Antibody Fv design against a RING-type E3 ubiquitin transferase

The starting design was an antibody Fv set against a RING-type E3 ubiquitin transferase from Pentapetalae. All structures and outcomes described here are computed predictions, and none was tested experimentally.

Target: MQQGASDADLNILPKYRFQASKDEEKANIAAGTMVPIETSSGYMANDQILSSEDAECCICLCPYEDGTELHALPCNHHFHSTCIVKWLKMNATCPLCKYNILKGNDQV

Starting design: VH: EVQLVQSGAEVKKPGESLKISCKGSGYTSAMMWIGWVRQMPGKGLEWMGIIEVFDSDTRYSPSFQGQVTISADKSISTAYLQWSSLKASDTAMYYCARYDVERLAFDFWGQGTLVTVSS VL: DIQMTQSPSSLSASVGDRVTITCRASQSVRKRLNWYQQKPGKAPKLLIYAASNLQSGVPSRFSGSGSGTDFTLTISSLQPEDFATYYCQQLLRSPVTFGQGTKVEVK

This is the structural model for those sequences.
Amino acid sequence: MQQGASDADLNILPKYRFQASKDEEKANIAAGTMVPIETSSGYMANDQILSSEDAECCICLCPYEDGTELHALPCNHHFHSTCIVKWLKMNATCPLCKYNILKGNDQV
Amino acid sequence: EVQLVQSGAEVKKPGESLKISCKGSGYTSAMMWIGWVRQMPGKGLEWMGIIEVFDSDTRYSPSFQGQVTISADKSISTAYLQWSSLKASDTAMYYCARYDVERLAFDFWGQGTLVTVSS
Amino acid sequence: DIQMTQSPSSLSASVGDRVTITCRASQSVRKRLNWYQQKPGKAPKLLIYAASNLQSGVPSRFSGSGSGTDFTLTISSLQPEDFATYYCQQLLRSPVTFGQGTKVEVK
Repeated sequence: MQQGASDADLNILPKYRFQASKDEEKANIAAGTMVPIETSSGYMANDQILSSEDAECCICLCPYEDGTELHALPCNHHFHSTCIVKWLKMNATCPLCKYNILKGNDQV
Repeated sequence: EVQLVQSGAEVKKPGESLKISCKGSGYTSAMMWIGWVRQMPGKGLEWMGIIEVFDSDTRYSPSFQGQVTISADKSISTAYLQWSSLKASDTAMYYCARYDVERLAFDFWGQGTLVTVSS
Repeated sequence: DIQMTQSPSSLSASVGDRVTITCRASQSVRKRLNWYQQKPGKAPKLLIYAASNLQSGVPSRFSGSGSGTDFTLTISSLQPEDFATYYCQQLLRSPVTFGQGTKVEVK
């Protein structure tokens, strides 16, 4: 069993709300935007535009829907908040690149 | 080490209900994503949907939304695929498969359950 | 939906032949492309994940390559147990989709 992240570890991760594009032509180019949700840290984060190929959670195999909360990891991968929190509680590494949110990525 | 064992073949008539099962063993993780895949006679593979067995988080392919019910019983590590009213077009082989999040692939498959629906 | 088109639909080959199967996606799937082998009456078996990574227990004569829209599965020297149908599968965008299959038959 790998070490999981605590609630405290998870609470410092940046959170975003997904805003889906309403324009069908724009949805083919940009599926929507990750809009930062203000955190206790108070620092500014920028919106992140997601292409249609990036707007999906690899944990549950489902696209992001308008209004859904997302987390981004320090490796810049993103997921549904509910999916990645469950994953990180059991394994504190990014599912896609193995970046360890407790220690950083010690191997490729 | 991971094994998926499916319930046996079924012969049914149109309009009958059916629930088939997929029991997992050999898991060491608390997360168990099981997908269902249909293969109609002489045809290719179609993804139907997926469920996380331990919290019942369920997602459907749009083509199968409302056509079937995917469910689980975490106490026996089992996923289910269910029809409330079978049609002859539901005749197919149905596979369950484990989704491995780290590989982004279905790495272990059940043996299949043949469902035959005929009058 | 992302359409996955395999070529050829079937081929005849002899033991020892080099076999190449291609898979084309209707739009980029990056490297999120898997290959499965299915023998008659059996469940599919994962061969290659992430375009080029060999699954544990799969012989080294199998290899995969490609990214974006064009992918190739190669069997360097066909063995008797390799006569089967092969499917590609993309996992970049929902719904997950498979190619129509390529049947490799004894010549």

Binder residues carry the prefix H: or L: for the heavy or light chain, numbered sequentially along each chain. Unprefixed residues belong to the target.

The heavy chain covered a largely hydrophobic surface. In CDR-H3, H:Y99, H:V101 and H:L104 lay against C58, I59, L61, W87, P95 and L96, while H:W33 and H:R59 extended the coverage to C60 and C62. H:M31 rested on the helix bearing K86, W87 and M90. Salt bridges joined H:E52 and H:D55 to K86, and H:E102 to K98. The light chain met the polar stretch from S52 to E56, where L:R30 paired with E53 and D54. Each round modified the baseline, the best design so far, and only improvements were carried forward.

Round 1. Versus the baseline, H:V101A/H:L104P was predicted to bind far worse. H:V101 had packed against I59, W87 and P95, and H:L104 against C58 and L96. The variant could not be placed reliably, so its contacts were unknown. Alanine offers less hydrophobic surface and proline restricts the backbone, and either could have unsettled CDR-H3.

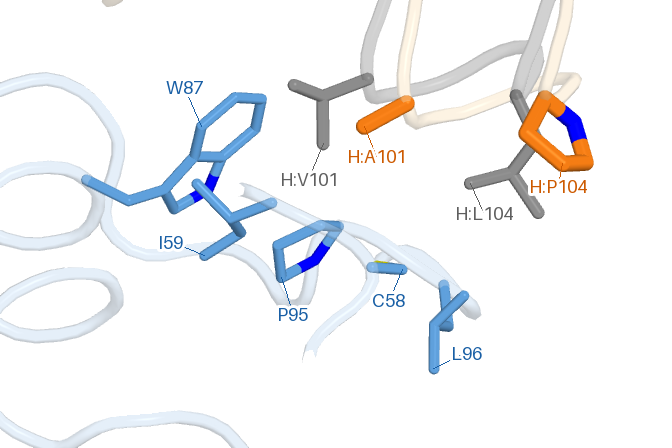
H:V101A/H:L104P near C58, I59, W87, P95 and L96, with old side chains in gray, new ones in orange and target residues in blue. In every panel, a dashed line is a polar contact in that particular model; a bond that most other predictions lack is treated as absent in the text.

Round 2. For H:I50Y/L:S94R, the modelled consequence was weaker binding. H:I50 had only grazed C60 and L61, whereas the tyrosine hydrogen-bonded to the C60 backbone and packed on L61. L:R94 bonded to the L61 backbone, replacing the bond from the serine's backbone to E56. However, H:R59 lost its packing on C60 and L:R93 its packing on S52, suggesting that the larger side chains displaced useful neighbors.

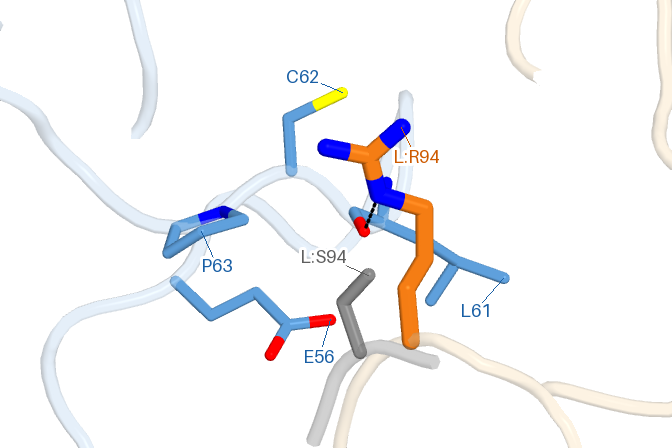
L:S94R with target residues E56, L61, C62 and P63.

Round 3. With H:Y99K/H:L104Q, predicted binding got much worse. H:Y99 had hydrogen-bonded to the C58 backbone and lain against C58 and L61, with H:L104 alongside on C58 and L96. No dependable pose emerged. Charged and polar side chains are costly to bury, which probably made them poor partners for this nonpolar patch.

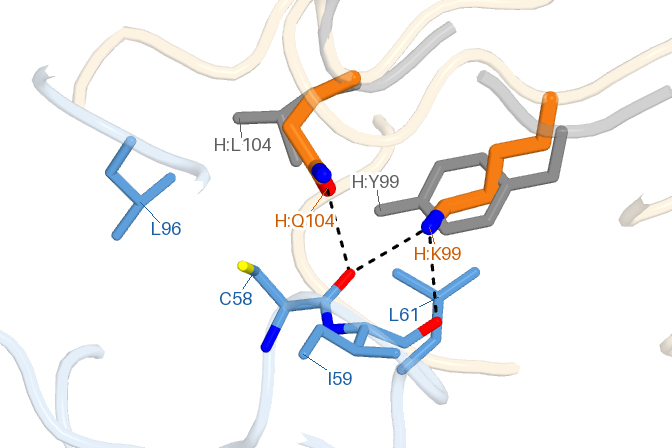
H:Y99K/H:L104Q with target residues C58, I59, L61 and L96.

Round 4. The computed affinity of H:V101Y/H:F106T fell sharply, and its position on the target was uncertain. Tyrosine may have been too large for the space H:V101 occupied among I59, W87 and P95. H:F106 had only brushed L61, but replacing its ring could also have removed support from the base of the loop.

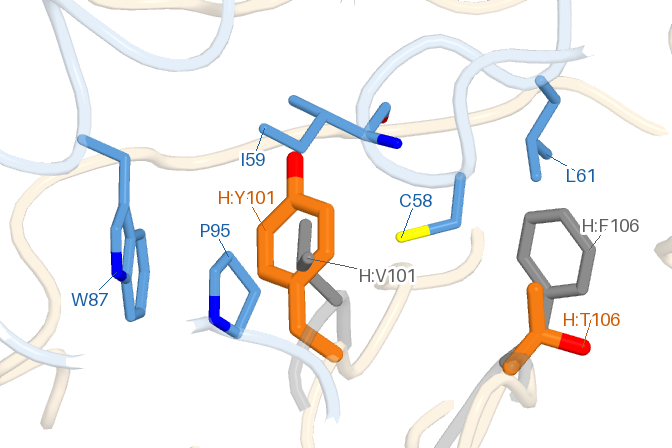
H:V101Y/H:F106T with target residues C58, I59, L61, W87 and P95.

Round 5. L:R93Q/L:S94Y was evaluated, and the verdict was a predicted loss. L:R93 had both packed on and hydrogen-bonded to S52, while glutamine made only glancing contact with S52, E53 and E56. L:Y94 kept the backbone bond to E56 and added packing on P63. That addition apparently did not offset the looser fit next door, although the substitutions were not separated.

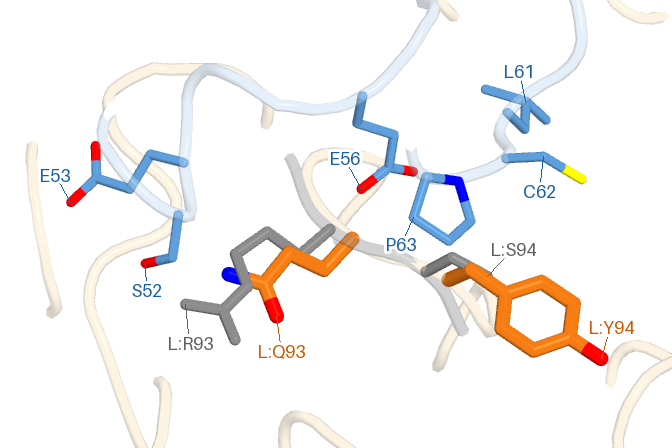
L:R93Q/L:S94Y with target residues S52, E53, E56, L61, C62 and P63.

Round 6. Set against the baseline, H:D55A/L:R93M was predicted to bind better. Alanine gave up the salt bridge and most of the contact with K86. Methionine lost the hydrogen bond to S52 but packed along S52, E53 and E56. New hydrogen bonds also formed from the H:E102 backbone to K98 and from L:S94 to E56. A flexible nonpolar side chain may have fitted well against the carbon portions of those polar residues, though the gain belonged to the pair. This variant became the baseline.

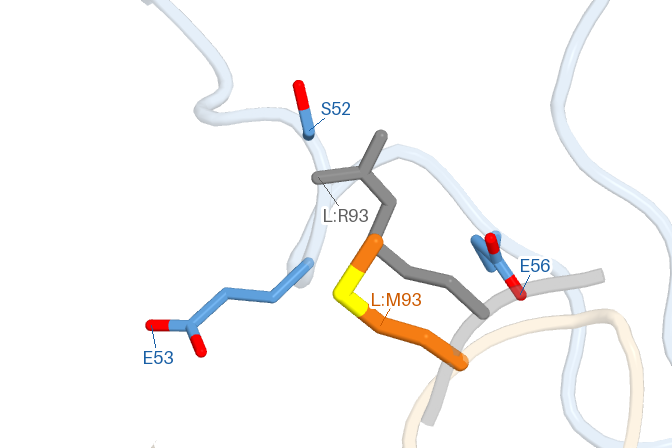
L:R93M with target residues S52, E53 and E56.

Round 7. H:V101W/L:R32I was expected to bind far worse than the new baseline. It replaced the valine against I59, W87 and P95, along with an arginine that packed on L96, and yielded no trustworthy binding mode. With alanine, tyrosine and now tryptophan all appearing in large losses, H:101 seemed sensitive to size in both directions, though each had come with another substitution.

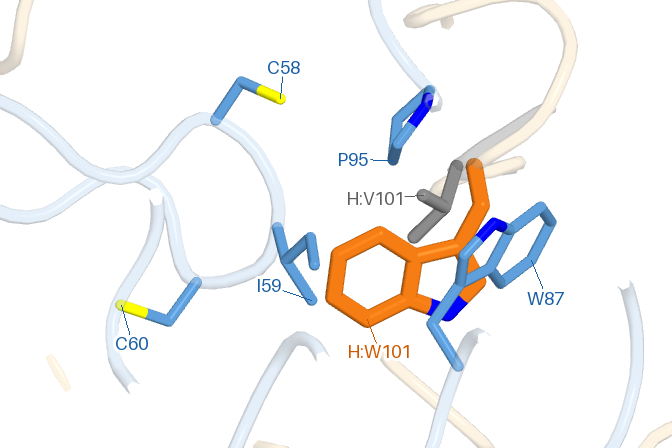
H:V101W, laid onto the earlier design's pose, with target residues C58, I59, C60, W87 and P95.

Round 8. The modelled consequence of H:W33T/L:L92Y was a steep drop in binding. H:W33 had covered I59 and C60, and L:L92 had rested on E53. The variant's placement was unresolved. Threonine could hardly have replaced the broad face of tryptophan, and the bulkier tyrosine may have added a problem of its own.

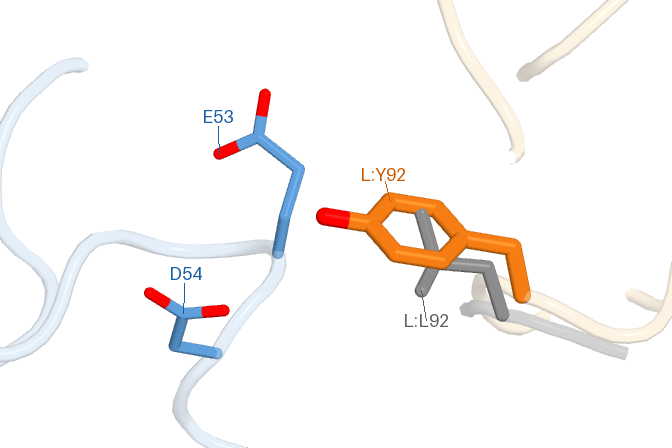
L:L92Y with target residues E53 and D54.

Round 9. With H:M31F/H:A55D, predicted binding got better. Phenylalanine met the same K86, W87 and M90 as methionine had, and the restored aspartate recovered its packing and salt bridge with K86. H:F106 gained packing on L61, while H:A30 eased away from M90 and L:L91 from L61. A rigid ring beside W87 and a restored charge pair were both plausible contributors. Both substitutions joined L:R93M in the baseline.

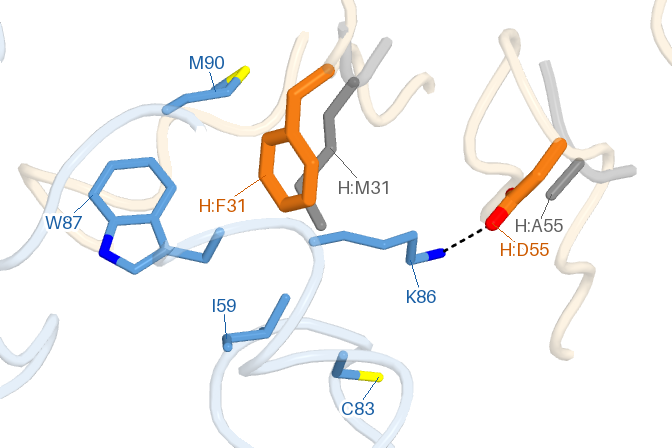
H:M31F/H:A55D with target residues I59, C83, K86, W87 and M90.

Round 10. The computed affinity of H:Y99W/L:R32I decreased. In this baseline, H:Y99 bonded to the C58 backbone and packed on I59 and L61. Tryptophan moved the bond to the I59 backbone and packed only on L61. L:I32 lost the arginine's faint contact with C58 and L96. H:W47 and H:I50 gained packing on L61 and H:L104 on P95, but H:F106 left L61 and L:L92 left E53. The larger ring seemed to preserve the interface while altering its fit.

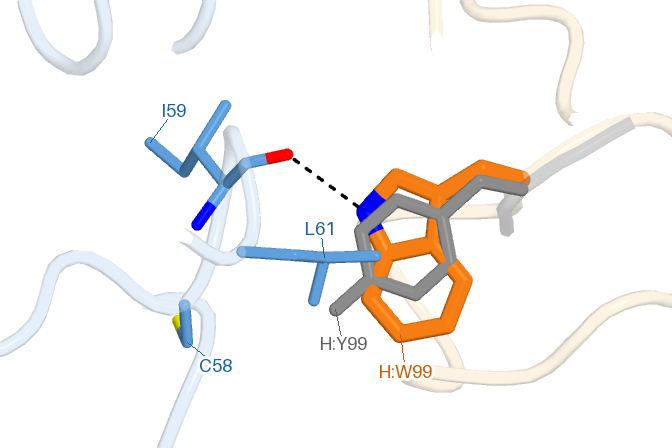
H:Y99W with target residues C58, I59 and L61.

Round 11. For H:A30D/H:E52F, the predicted verdict was roughly neutral. By then H:A30 and H:E52 made only marginal contact with M90 and K86, respectively. The aspartate found no steady partner, while the phenylalanine packed on K86. H:W47 and H:L91's light-chain counterpart, L:L91, gained packing on L61, but H:D55 lost its packing on K86 and H:E102 its backbone bond to K98. The changes apparently balanced, and the baseline was kept.

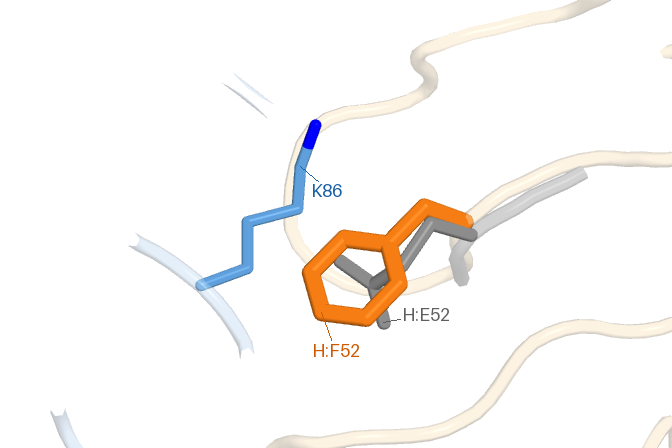
H:E52F with target residue K86.

Round 12. Compared with the baseline, L:L92Y/L:S94N was predicted to bind far worse. The tyrosine kept the packing on E53 and added a hydrogen bond to its backbone. The asparagine retained the serine's bonds to E56 and L61 and also reached P63. H:A30, H:L104 and L:L91 gained packing, while H:F31 lost M90, H:F106 lost L61 and L:M93 lost S52. These contacts did not explain so large a loss, though L:L92Y had now featured in two.

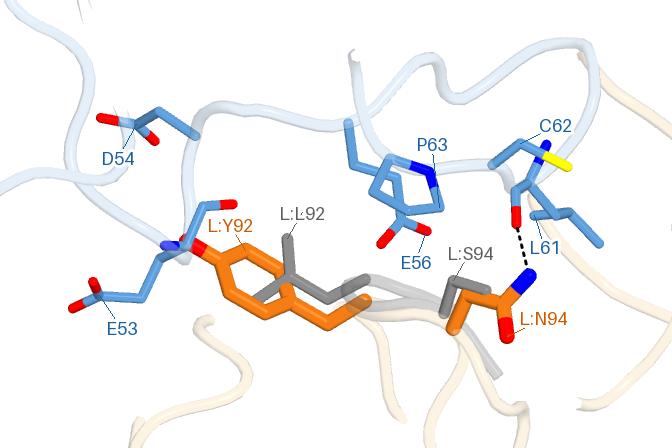
L:L92Y/L:S94N with target residues E53, D54, E56, L61, C62 and P63.

Round 13. Under H:Y99R/H:V101T, modelled binding worsened greatly, and no credible pose was obtained. Arginine put a charge where tyrosine had bonded to C58 and covered I59 and L61. Threonine kept the shape of valine but brought a hydroxyl to the site among I59, W87 and P95. As in round 3, added polarity seemed ill suited to this surface.

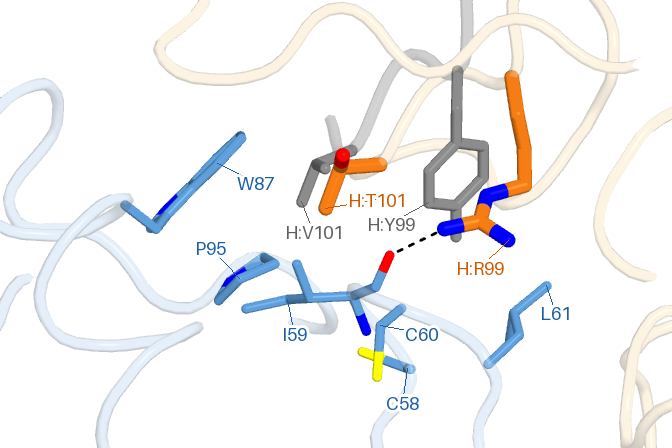
H:Y99R/H:V101T with target residues C58, I59, C60, L61, W87 and P95.

Round 14. With H:R59V/H:L104I, expected binding became much weaker. H:R59 had spanned C60 and C62, but valine reached only C62. Isoleucine kept the leucine's contact with C58. H:F31 shifted from M90 toward C83, H:A30 regained M90, and H:W33 bonded to the I59 backbone, while H:D55 lost packing on K86 and H:Y99 on I59. Shortening H:59 may have let the heavy chain slip, although the altered branching at H:104 could also have mattered.

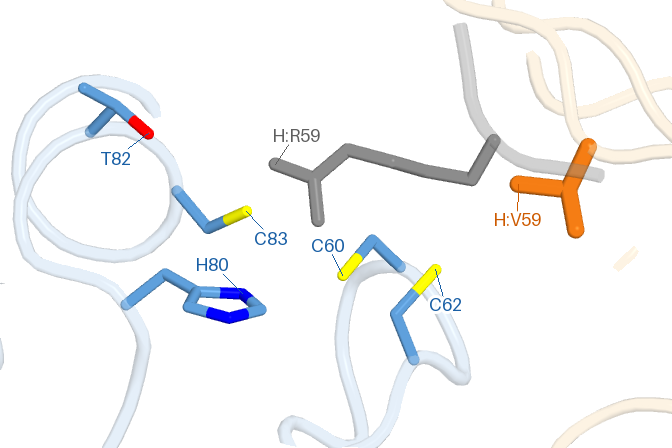
H:R59V with target residues C60, C62, H80, T82 and C83.

Round 15. The predicted affinity of H:F31I/H:R59G dropped substantially. Isoleucine still met K86, W87 and M90, but glycine left C60 and scarcely reached C62. H:I50 and L:L91 gained packing on L61 and H:L104 on L96, while H:F106 and L:V96 lost L61 and H:E102 lost its backbone bond to K98. Together with round 14, this pointed to a need for reach at H:59, without ruling out a cost from losing the ring at H:31.

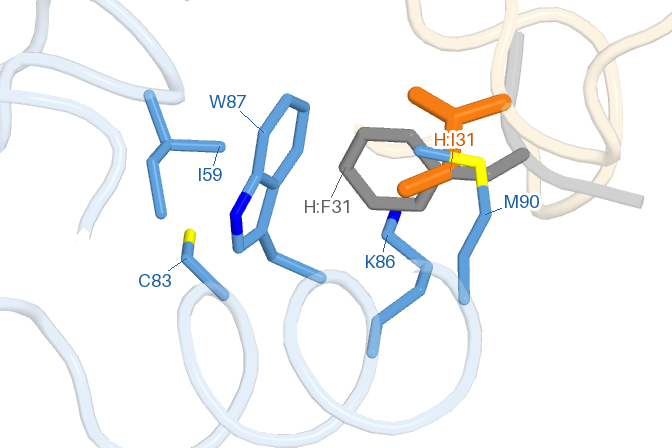
H:F31I with target residues I59, C83, K86, W87 and M90.

The best design overall came from round 9. It differed from the start only by H:M31F/L:R93M, since H:D55 had been restored. It was predicted to bind far better than the starting design, with moderate confidence in the modelled interface.

Final design: VH: EVQLVQSGAEVKKPGESLKISCKGSGYTSAFMWIGWVRQMPGKGLEWMGIIEVFDSDTRYSPSFQGQVTISADKSISTAYLQWSSLKASDTAMYYCARYDVERLAFDFWGQGTLVTVSS VL: DIQMTQSPSSLSASVGDRVTITCRASQSVRKRLNWYQQKPGKAPKLLIYAASNLQSGVPSRFSGSGSGTDFTLTISSLQPEDFATYYCQQLLMSPVTFGQGTKVEVK

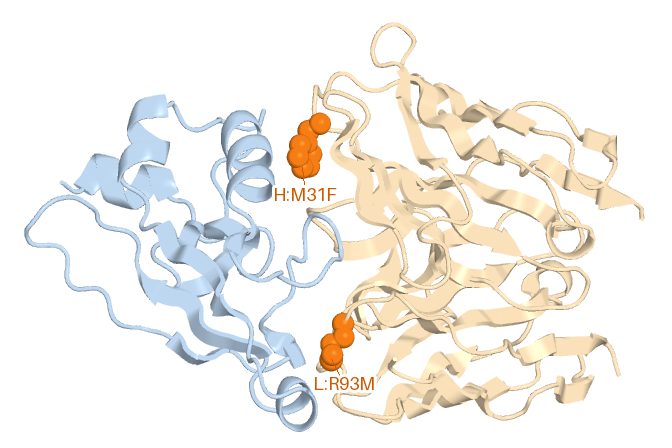
The whole final complex, with the target in pale blue, the binder in pale orange and the side chains that differ from the start as orange spheres.

Because substitutions came in pairs, preferences at single positions remained inferences. The predictions favored a closely fitted hydrophobic center: tyrosine at H:99 against the C58 backbone, I59 and L61, valine at H:101 among I59, W87 and P95, leucine at H:104 on C58, and tryptophan at H:33 over I59 and C60. Around it, they favored phenylalanine at H:31 on the W87 helix, a long arginine at H:59 across C60 and C62, and methionine at L:93 along S52 and E53. The best design also paired H:D55 with K86 and L:R30 with D54, although the former bridge had been absent in one improvement. H:30 and H:52 appeared the most tolerant. The predictions disfavored charge or added polarity in the center, resizing H:101, shortening H:33 or H:59, and enlarging L:92 or L:94, even where the larger side chain made new contacts.